Student: The target is a DUF551 domain-containing protein from Pseudomonadaceae.

Target sequence: MSDWISVNDDRRPEHRCDLLVSVKYIRRYENEDGSQAEEEGSEVAMGEYVPICNHRALSYFDSYSAPHGDDWWITHWQPLPAPPTE

Starting minibinder: SSRAEILAAMAEIDAEIDGYASTLQMYIDLNRATESPEDYREYRSEIEALTPILNELDAQFDELEALL

Modelled complex:
């Protein structure tokens, strides 16, 4: 079972931190015949939890990489795994 | 007095924060609800535009609060 937390869930980290994000994206390109095409995909990326305004408890998740142009959004997050103990 | 002036300035900033925060929350909610690629791009752009505004107001509020 994945421990992914939806961004629609109310749970948030306690402060700014690095974490894993699940990123959906739309990749657009032009076929050889000149027509336009779109592909959907998803990937895991390193990201960040960013408090915006402490007085209103607003925040968002960001990704350190912008996959496949400008059409992407984060759907889930999870804490970074702890380092190996052995 | 100086204290009363600081409190009045903080109240004005708080009101500005309310307006921008409501708008930002609206875009965050829309971004989560949409399935349109162009909508995702538009809402993210609005979130990115509002973020520095709110961060600056939040910092101004904190600076004034520290003077009390």

Tutor: Every structure and binding outcome discussed here comes from computation, not experiment.

Student: What does Pro37Arg, in the binder's second helix, do in the first trial?

Tutor: The calculation is indifferent to it, so the starting design remains the parent sequence. Neither version can be placed reliably on the target, leaving no trustworthy contacts to compare.

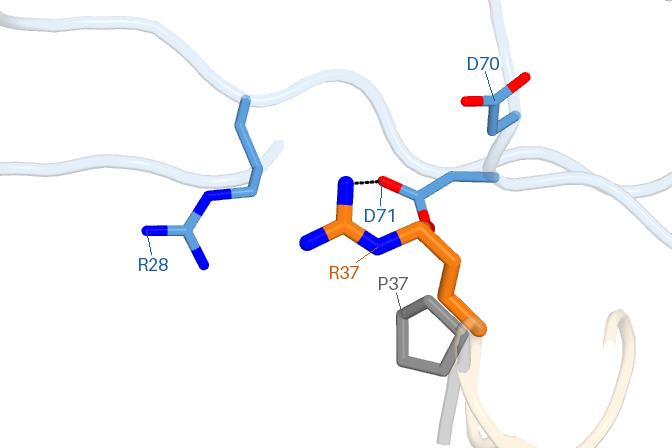
Pro37Arg near target Arg28, Asp70 and Asp71, with the old binder overlaid on the new pose, the old side chain gray, the new one orange and target residues blue. Here and below, any dashes link polar atoms that lie close in one sampled model; a bond that most other predictions lack is treated as absent in the text.

Student: What about Tyr40Leu, one turn along that helix?

Tutor: Again there is no real change, and Tyr40 stays. With either the aromatic ring or the smaller leucine, the binder's placement remains uncertain.

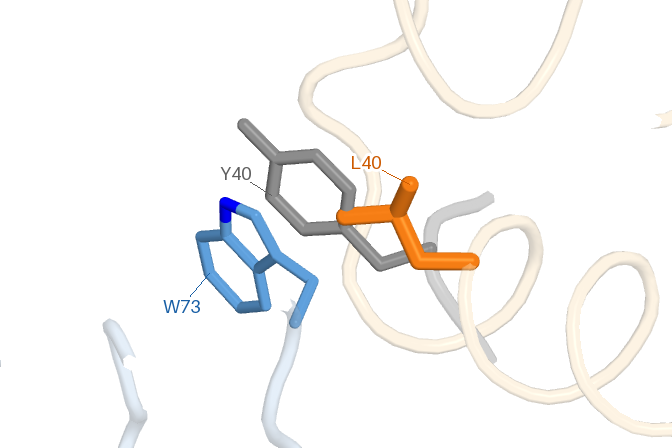
Tyr40Leu beside target Trp73.

Student: And reversing a charge on the same helix with Glu48Arg?

Tutor: That mutation is favored by the calculation and enters the parent sequence. The binder previously had no dependable position on the target, and now Arg48 forms a salt bridge with target Asp62. A glutamate would tend to repel that aspartate, so the positive side chain plausibly provides an anchor.

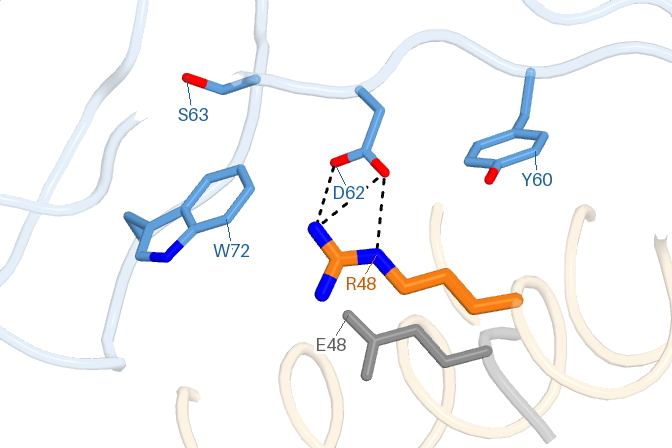
Glu48Arg with target Tyr60, Asp62, Ser63 and Trp72.

Student: How does Arg32Gln, in the first helix, compare?

Tutor: It comes out about level, so Arg32 is retained. The arginine hydrogen-bonds to target Asn8 but lies near the positive charge of target Arg12. Glutamine only grazes those residues and target Val7. Losing the bond may offset relieving the repulsion.

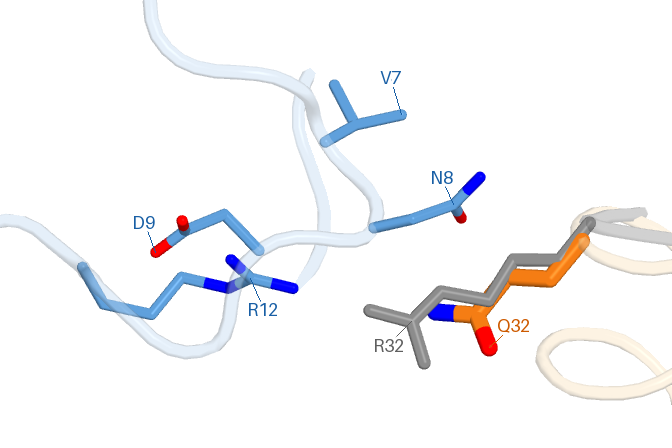
Arg32Gln near target Val7, Asn8, Asp9 and Arg12.

Student: What happens with Ile28Leu/Asn31Tyr, both in the first helix?

Tutor: The calculation favors the pair, and both are carried forward. Asn31 had no stable partner, whereas Tyr31 rests against target Trp73. Position 28 stays in light contact, with isoleucine brushing target Ser59 and leucine also reaching target Leu58 and Tyr60.

Elsewhere, binder Asn55 gains hydrogen bonds to the backbone of target Pro51 and Ile52, while binder Ile17, Gln25 and Arg32 lose their contacts with target Cys53, Leu58 and Asn8, respectively. The new aromatic packing may help, but neither mutation can be credited alone.

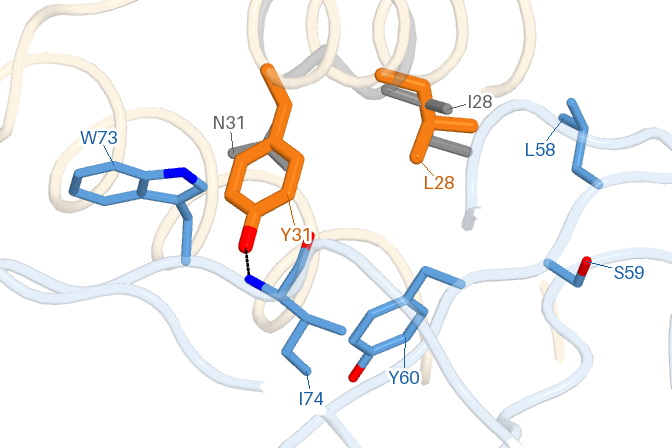
Ile28Leu/Asn31Tyr with target Leu58, Ser59, Tyr60, Trp73 and Ile74.

Student: Does shortening a second-helix acid with Glu38Asp matter?

Tutor: It makes little difference to the calculation, and Glu38 stays. The glutamate forms a salt bridge with target Arg28, while the aspartate sits near the like charge of target Asp71. A new salt bridge between binder Arg41 and target Asp70 may compensate.

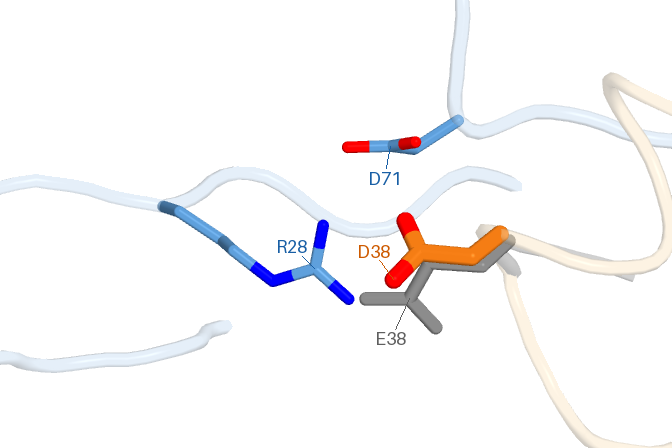
Glu38Asp with target Arg28 and Asp71.

Student: Back at position 40, how does Tyr40Lys fare?

Tutor: Lysine is favored and joins the parent sequence. Both residues lie against target Trp73, and binder Pro37 now does too. Lysine can suit a tryptophan by offering a hydrocarbon stem and a positive charge attracted to the ring, though that is an inference. Leucine was tried here before the binder had a reliable placement, so it makes a poor comparison.

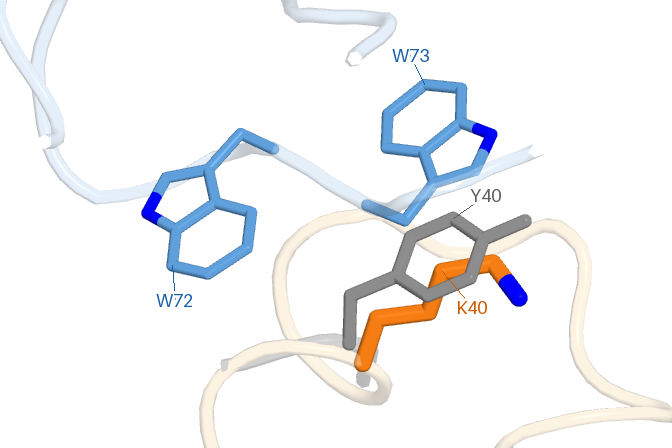
Tyr40Lys beside target Trp72 and Trp73.

Student: And Asn55Gln, farther along the second helix?

Tutor: This is also favored by the calculation, and it is kept. Asparagine hydrogen-bonds to the backbone of target Pro51 and Ile52. Glutamine preserves the Pro51 bond and packs against Ile52 instead, while the main-chain bond to Ile52 persists. Its extra methylene may let it combine polar and nonpolar contact along this stretch.

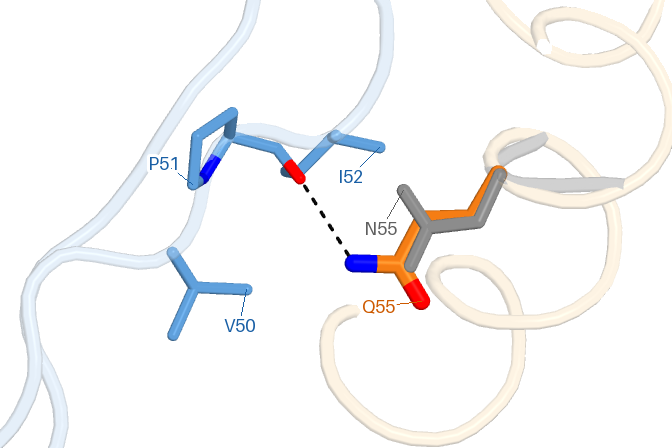
Asn55Gln with target Val50, Pro51 and Ile52.

Student: What comes of Ser22Asp/Leu54Ile, one mutation in each helix?

Tutor: The combination is disfavored, leaving the parent sequence unchanged. Ser22 had no lasting contact, whereas Asp22 forms a salt bridge with target Arg56. Ile54 keeps leucine's contact with target Ile52 and adds target Cys53. However, binder Asp14 loses its own salt bridge to Arg56, binder Ile17 no longer lies against that arginine, and binder Gln55 loses its main-chain bond to Ile52. Those losses may outweigh the gains.

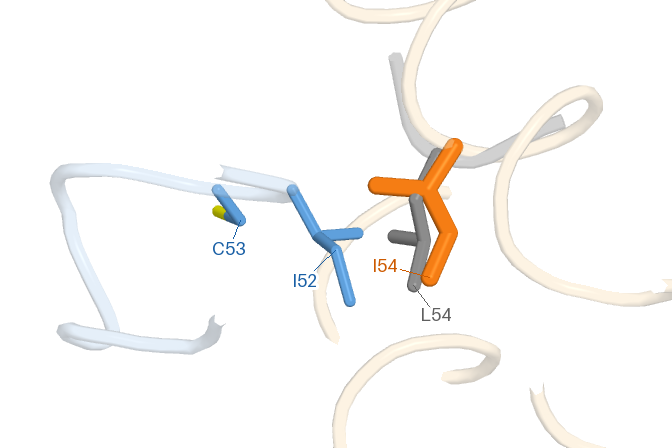
Leu54Ile beside target Ile52 and Cys53.

Student: And Ser22Asp by itself?

Tutor: The calculation disfavors that too, so it is not adopted. Here the aspartate, like the serine, finds no consistent partner, and a hydrogen bond from binder Asp62 to target His55 disappears. The contacts do not explain that distant loss, but they suggest that Asp22 reaches target Arg56 only in some sequence contexts.

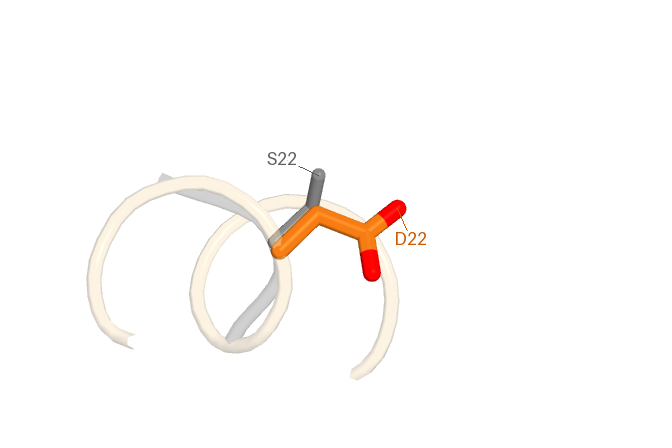
Ser22Asp, with no target residue near enough to be drawn.

Student: What does Glu65Gln do near the binder's C-terminus?

Tutor: The result is essentially a tie, and Glu65 remains. Glutamate only skims target His55 and glutamine has no regular contact, so this charge seems to matter little.

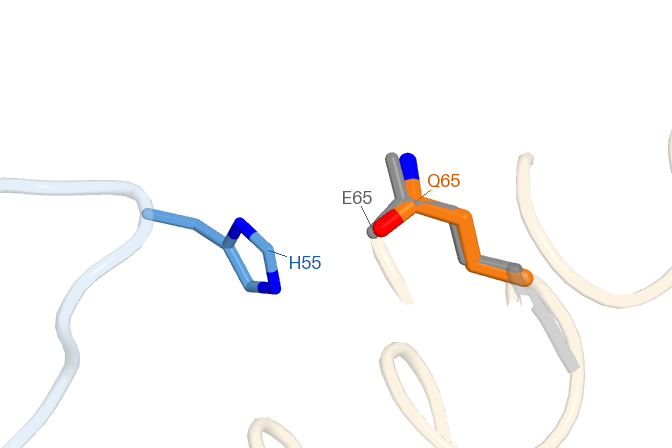
Glu65Gln near target His55.

Student: How about Arg44Tyr, in the second helix?

Tutor: It is disfavored by the calculation, and Arg44 stays. Arginine hydrogen-bonds to the backbone of target Asp70 and Trp72 and lies against Trp72. Tyrosine instead packs among target Tyr60, Trp72, Trp73 and Ile74 and bonds to the backbone of target Phe61. Binder Tyr31 also gains contacts with target Val7, Trp73 and Ile74.

In exchange, binder Arg48 loses its salt bridge to target Asp62, binder Arg41 leaves target Asp70, and binder Gln55 loses its main-chain bond to target Ile52. The added packing apparently cannot replace the arrangement that arginine supports.

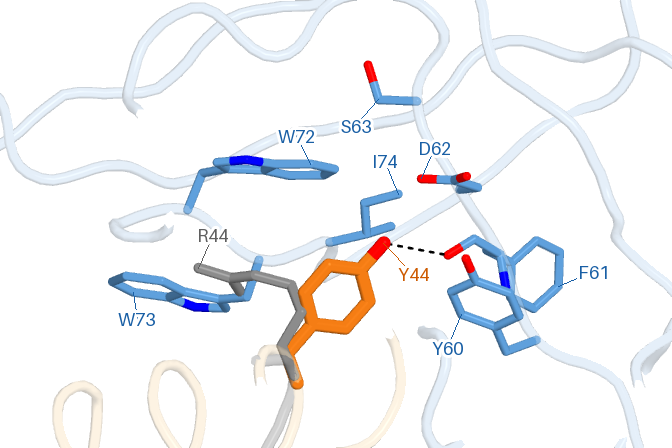
Arg44Tyr with target Tyr60, Phe61, Asp62, Ser63, Trp72, Trp73 and Ile74, the old binder overlaid on the new pose.

Student: What is the outcome of Ser22Asp/Leu24Ala/Leu54Ile/Ala59Asp, spread over both helices?

Tutor: Together they are favored, and all four enter the parent sequence. As in the Ser22Asp/Leu54Ile trial, Asp22 gains a salt bridge to target Arg56 and Ile54 contacts target Cys53 as well as Ile52, with the same losses at binder Asp14, Ile17 and Gln55.

Leu24 had rested against target Ile52 and Leu58, whereas Ala24 hardly reaches Ile52. Binder Leu28 now packs against both, and the backbone of binder Asp18 hydrogen-bonds to target Arg56. Position 59 has no stable target contact before or after.

Since Ser22Asp/Leu54Ile was disfavored on the same parent sequence, adding Leu24Ala/Ala59Asp makes the difference. Perhaps the small alanine lets the first helix settle differently against the hydrophobic patch, but no trial separates it from Ala59Asp.

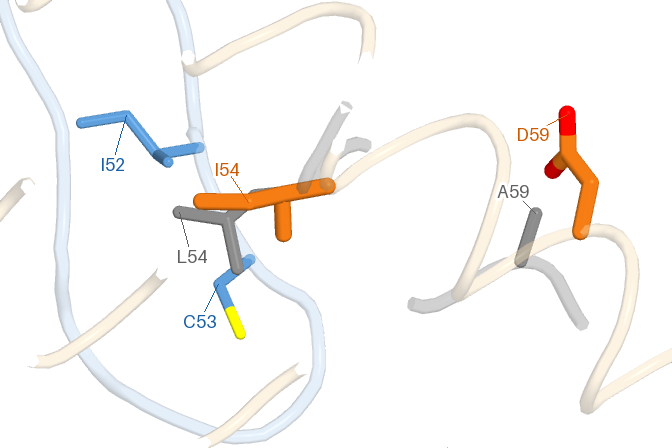
Leu54Ile/Ala59Asp, with target Ile52 and Cys53.

Student: On that background, what about Gln25Glu/Arg44Tyr?

Tutor: The calculation disfavors this pair, and neither is kept. In the first helix, Glu25 preserves glutamine's contact with target Leu58 and adds a salt bridge to target Arg56. Tyr44 trades arginine's contacts with target Asp70 and Trp72 for packing against target Tyr60 and Phe61 and a bond to the Phe61 backbone. Binder Leu28 also comes away from target Ile52, and binder Pro37 from target Ile26. The earlier result makes tyrosine the likelier cause, although Gln25Glu is untested alone.

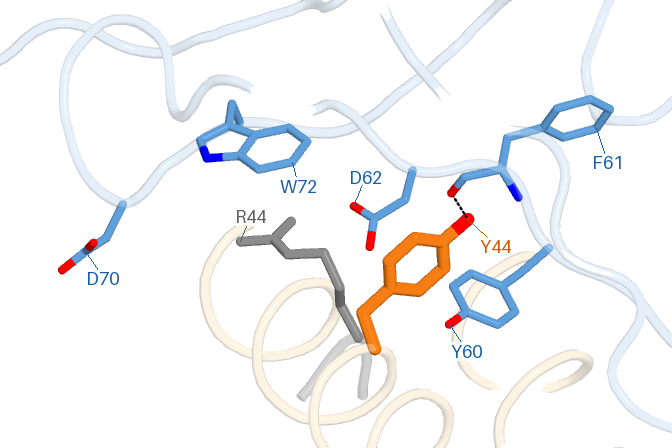
Arg44Tyr with target Tyr60, Phe61, Asp62, Asp70 and Trp72.

Student: And Arg44Val?

Tutor: Valine is strongly disfavored by the calculation, so Arg44 stays. The short side chain makes no sustained target contact, giving up the bonds to the backbone of target Asp70 and Trp72 and the packing against Trp72. Binder Asp18 loses its backbone bond to target Arg56, and binder Leu28 and Pro37 lose contact with target Ile52 and Asp71, respectively. Unlike tyrosine, valine offers no substitute contacts, which may explain the larger drop.

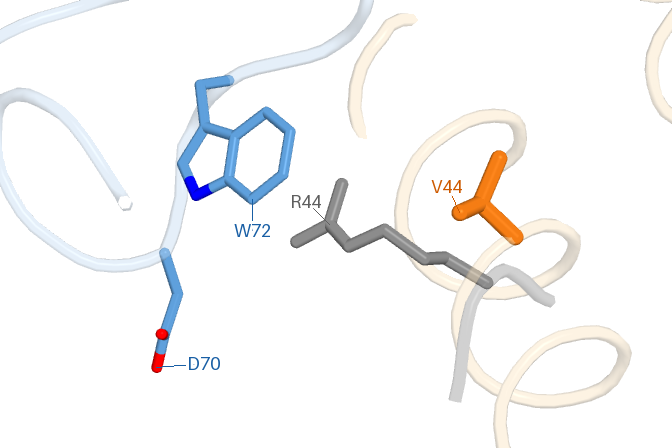
Arg44Val with target Asp70 and Trp72.

Student: What does Gln60Glu do in the second helix?

Tutor: It is neither favored nor disfavored, and the parent sequence keeps Gln60. Neither side chain engages the target consistently, which fits the neutral result.

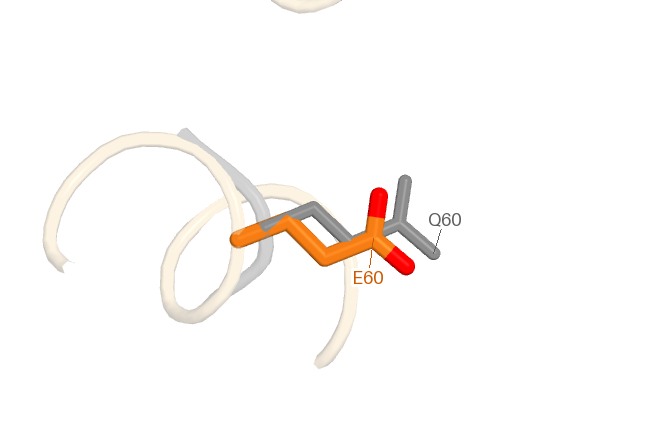
Gln60Glu, with no target residue close enough to show.

Student: Which design is best overall?

Tutor: It is the one carrying Ser22Asp/Leu24Ala/Ile28Leu/Asn31Tyr/Tyr40Lys/Glu48Arg/Leu54Ile/Asn55Gln/Ala59Asp. The calculation favors it over the start by a wide margin, and its interface is predicted with confidence.

Final sequence: SSRAEILAAMAEIDAEIDGYADTAQMYLDLYRATESPEDKREYRSEIRALTPIIQELDDQFDELEALL

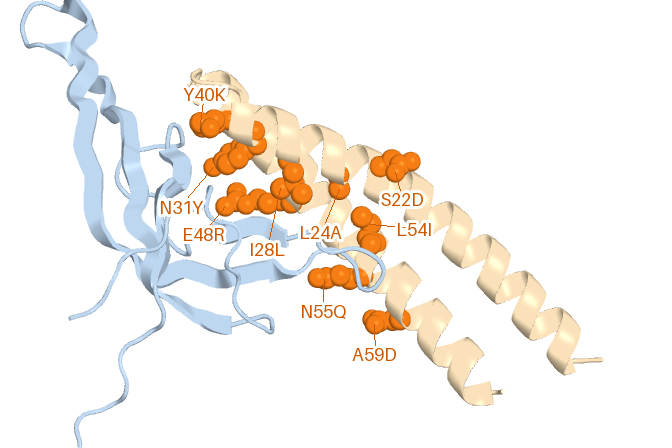
The whole final complex, with the target pale blue, the binder pale orange and side chains that differ from the start as orange spheres.

Student: So what does this target want from a binder?

Tutor: The predictions favor long, positive side chains on the second helix, facing the target's acidic and aromatic residues. Binder Arg48 pairs with target Asp62 and lies against Tyr60, binder Arg44 bonds to the target backbone at Asp70 and Trp72, and binder Lys40 rests on target Trp73. Binder Pro37 and Arg41 add packing nearby.

They also favor nonpolar contact with target Ile52, Leu58 and Tyr60, shared among binder Gln25, Leu28, Ile47, Thr51 and Ile54. Beside that patch, polar side chains meet the target backbone, binder Gln55 at Pro51 and binder Asp58 at Asn54. On the first helix, acidic Asp18 and Asp22 pair with target Arg56, although Asp22 and Ile54 are favored only alongside Ala24 and Asp59.

The predictions argue against replacing Arg44 with tyrosine and especially valine, and against adding Asp22 alone. Charge changes at binder positions 60 and 65 offer little. A new salt bridge or extra packing is no guarantee of better predicted binding when contacts elsewhere are lost.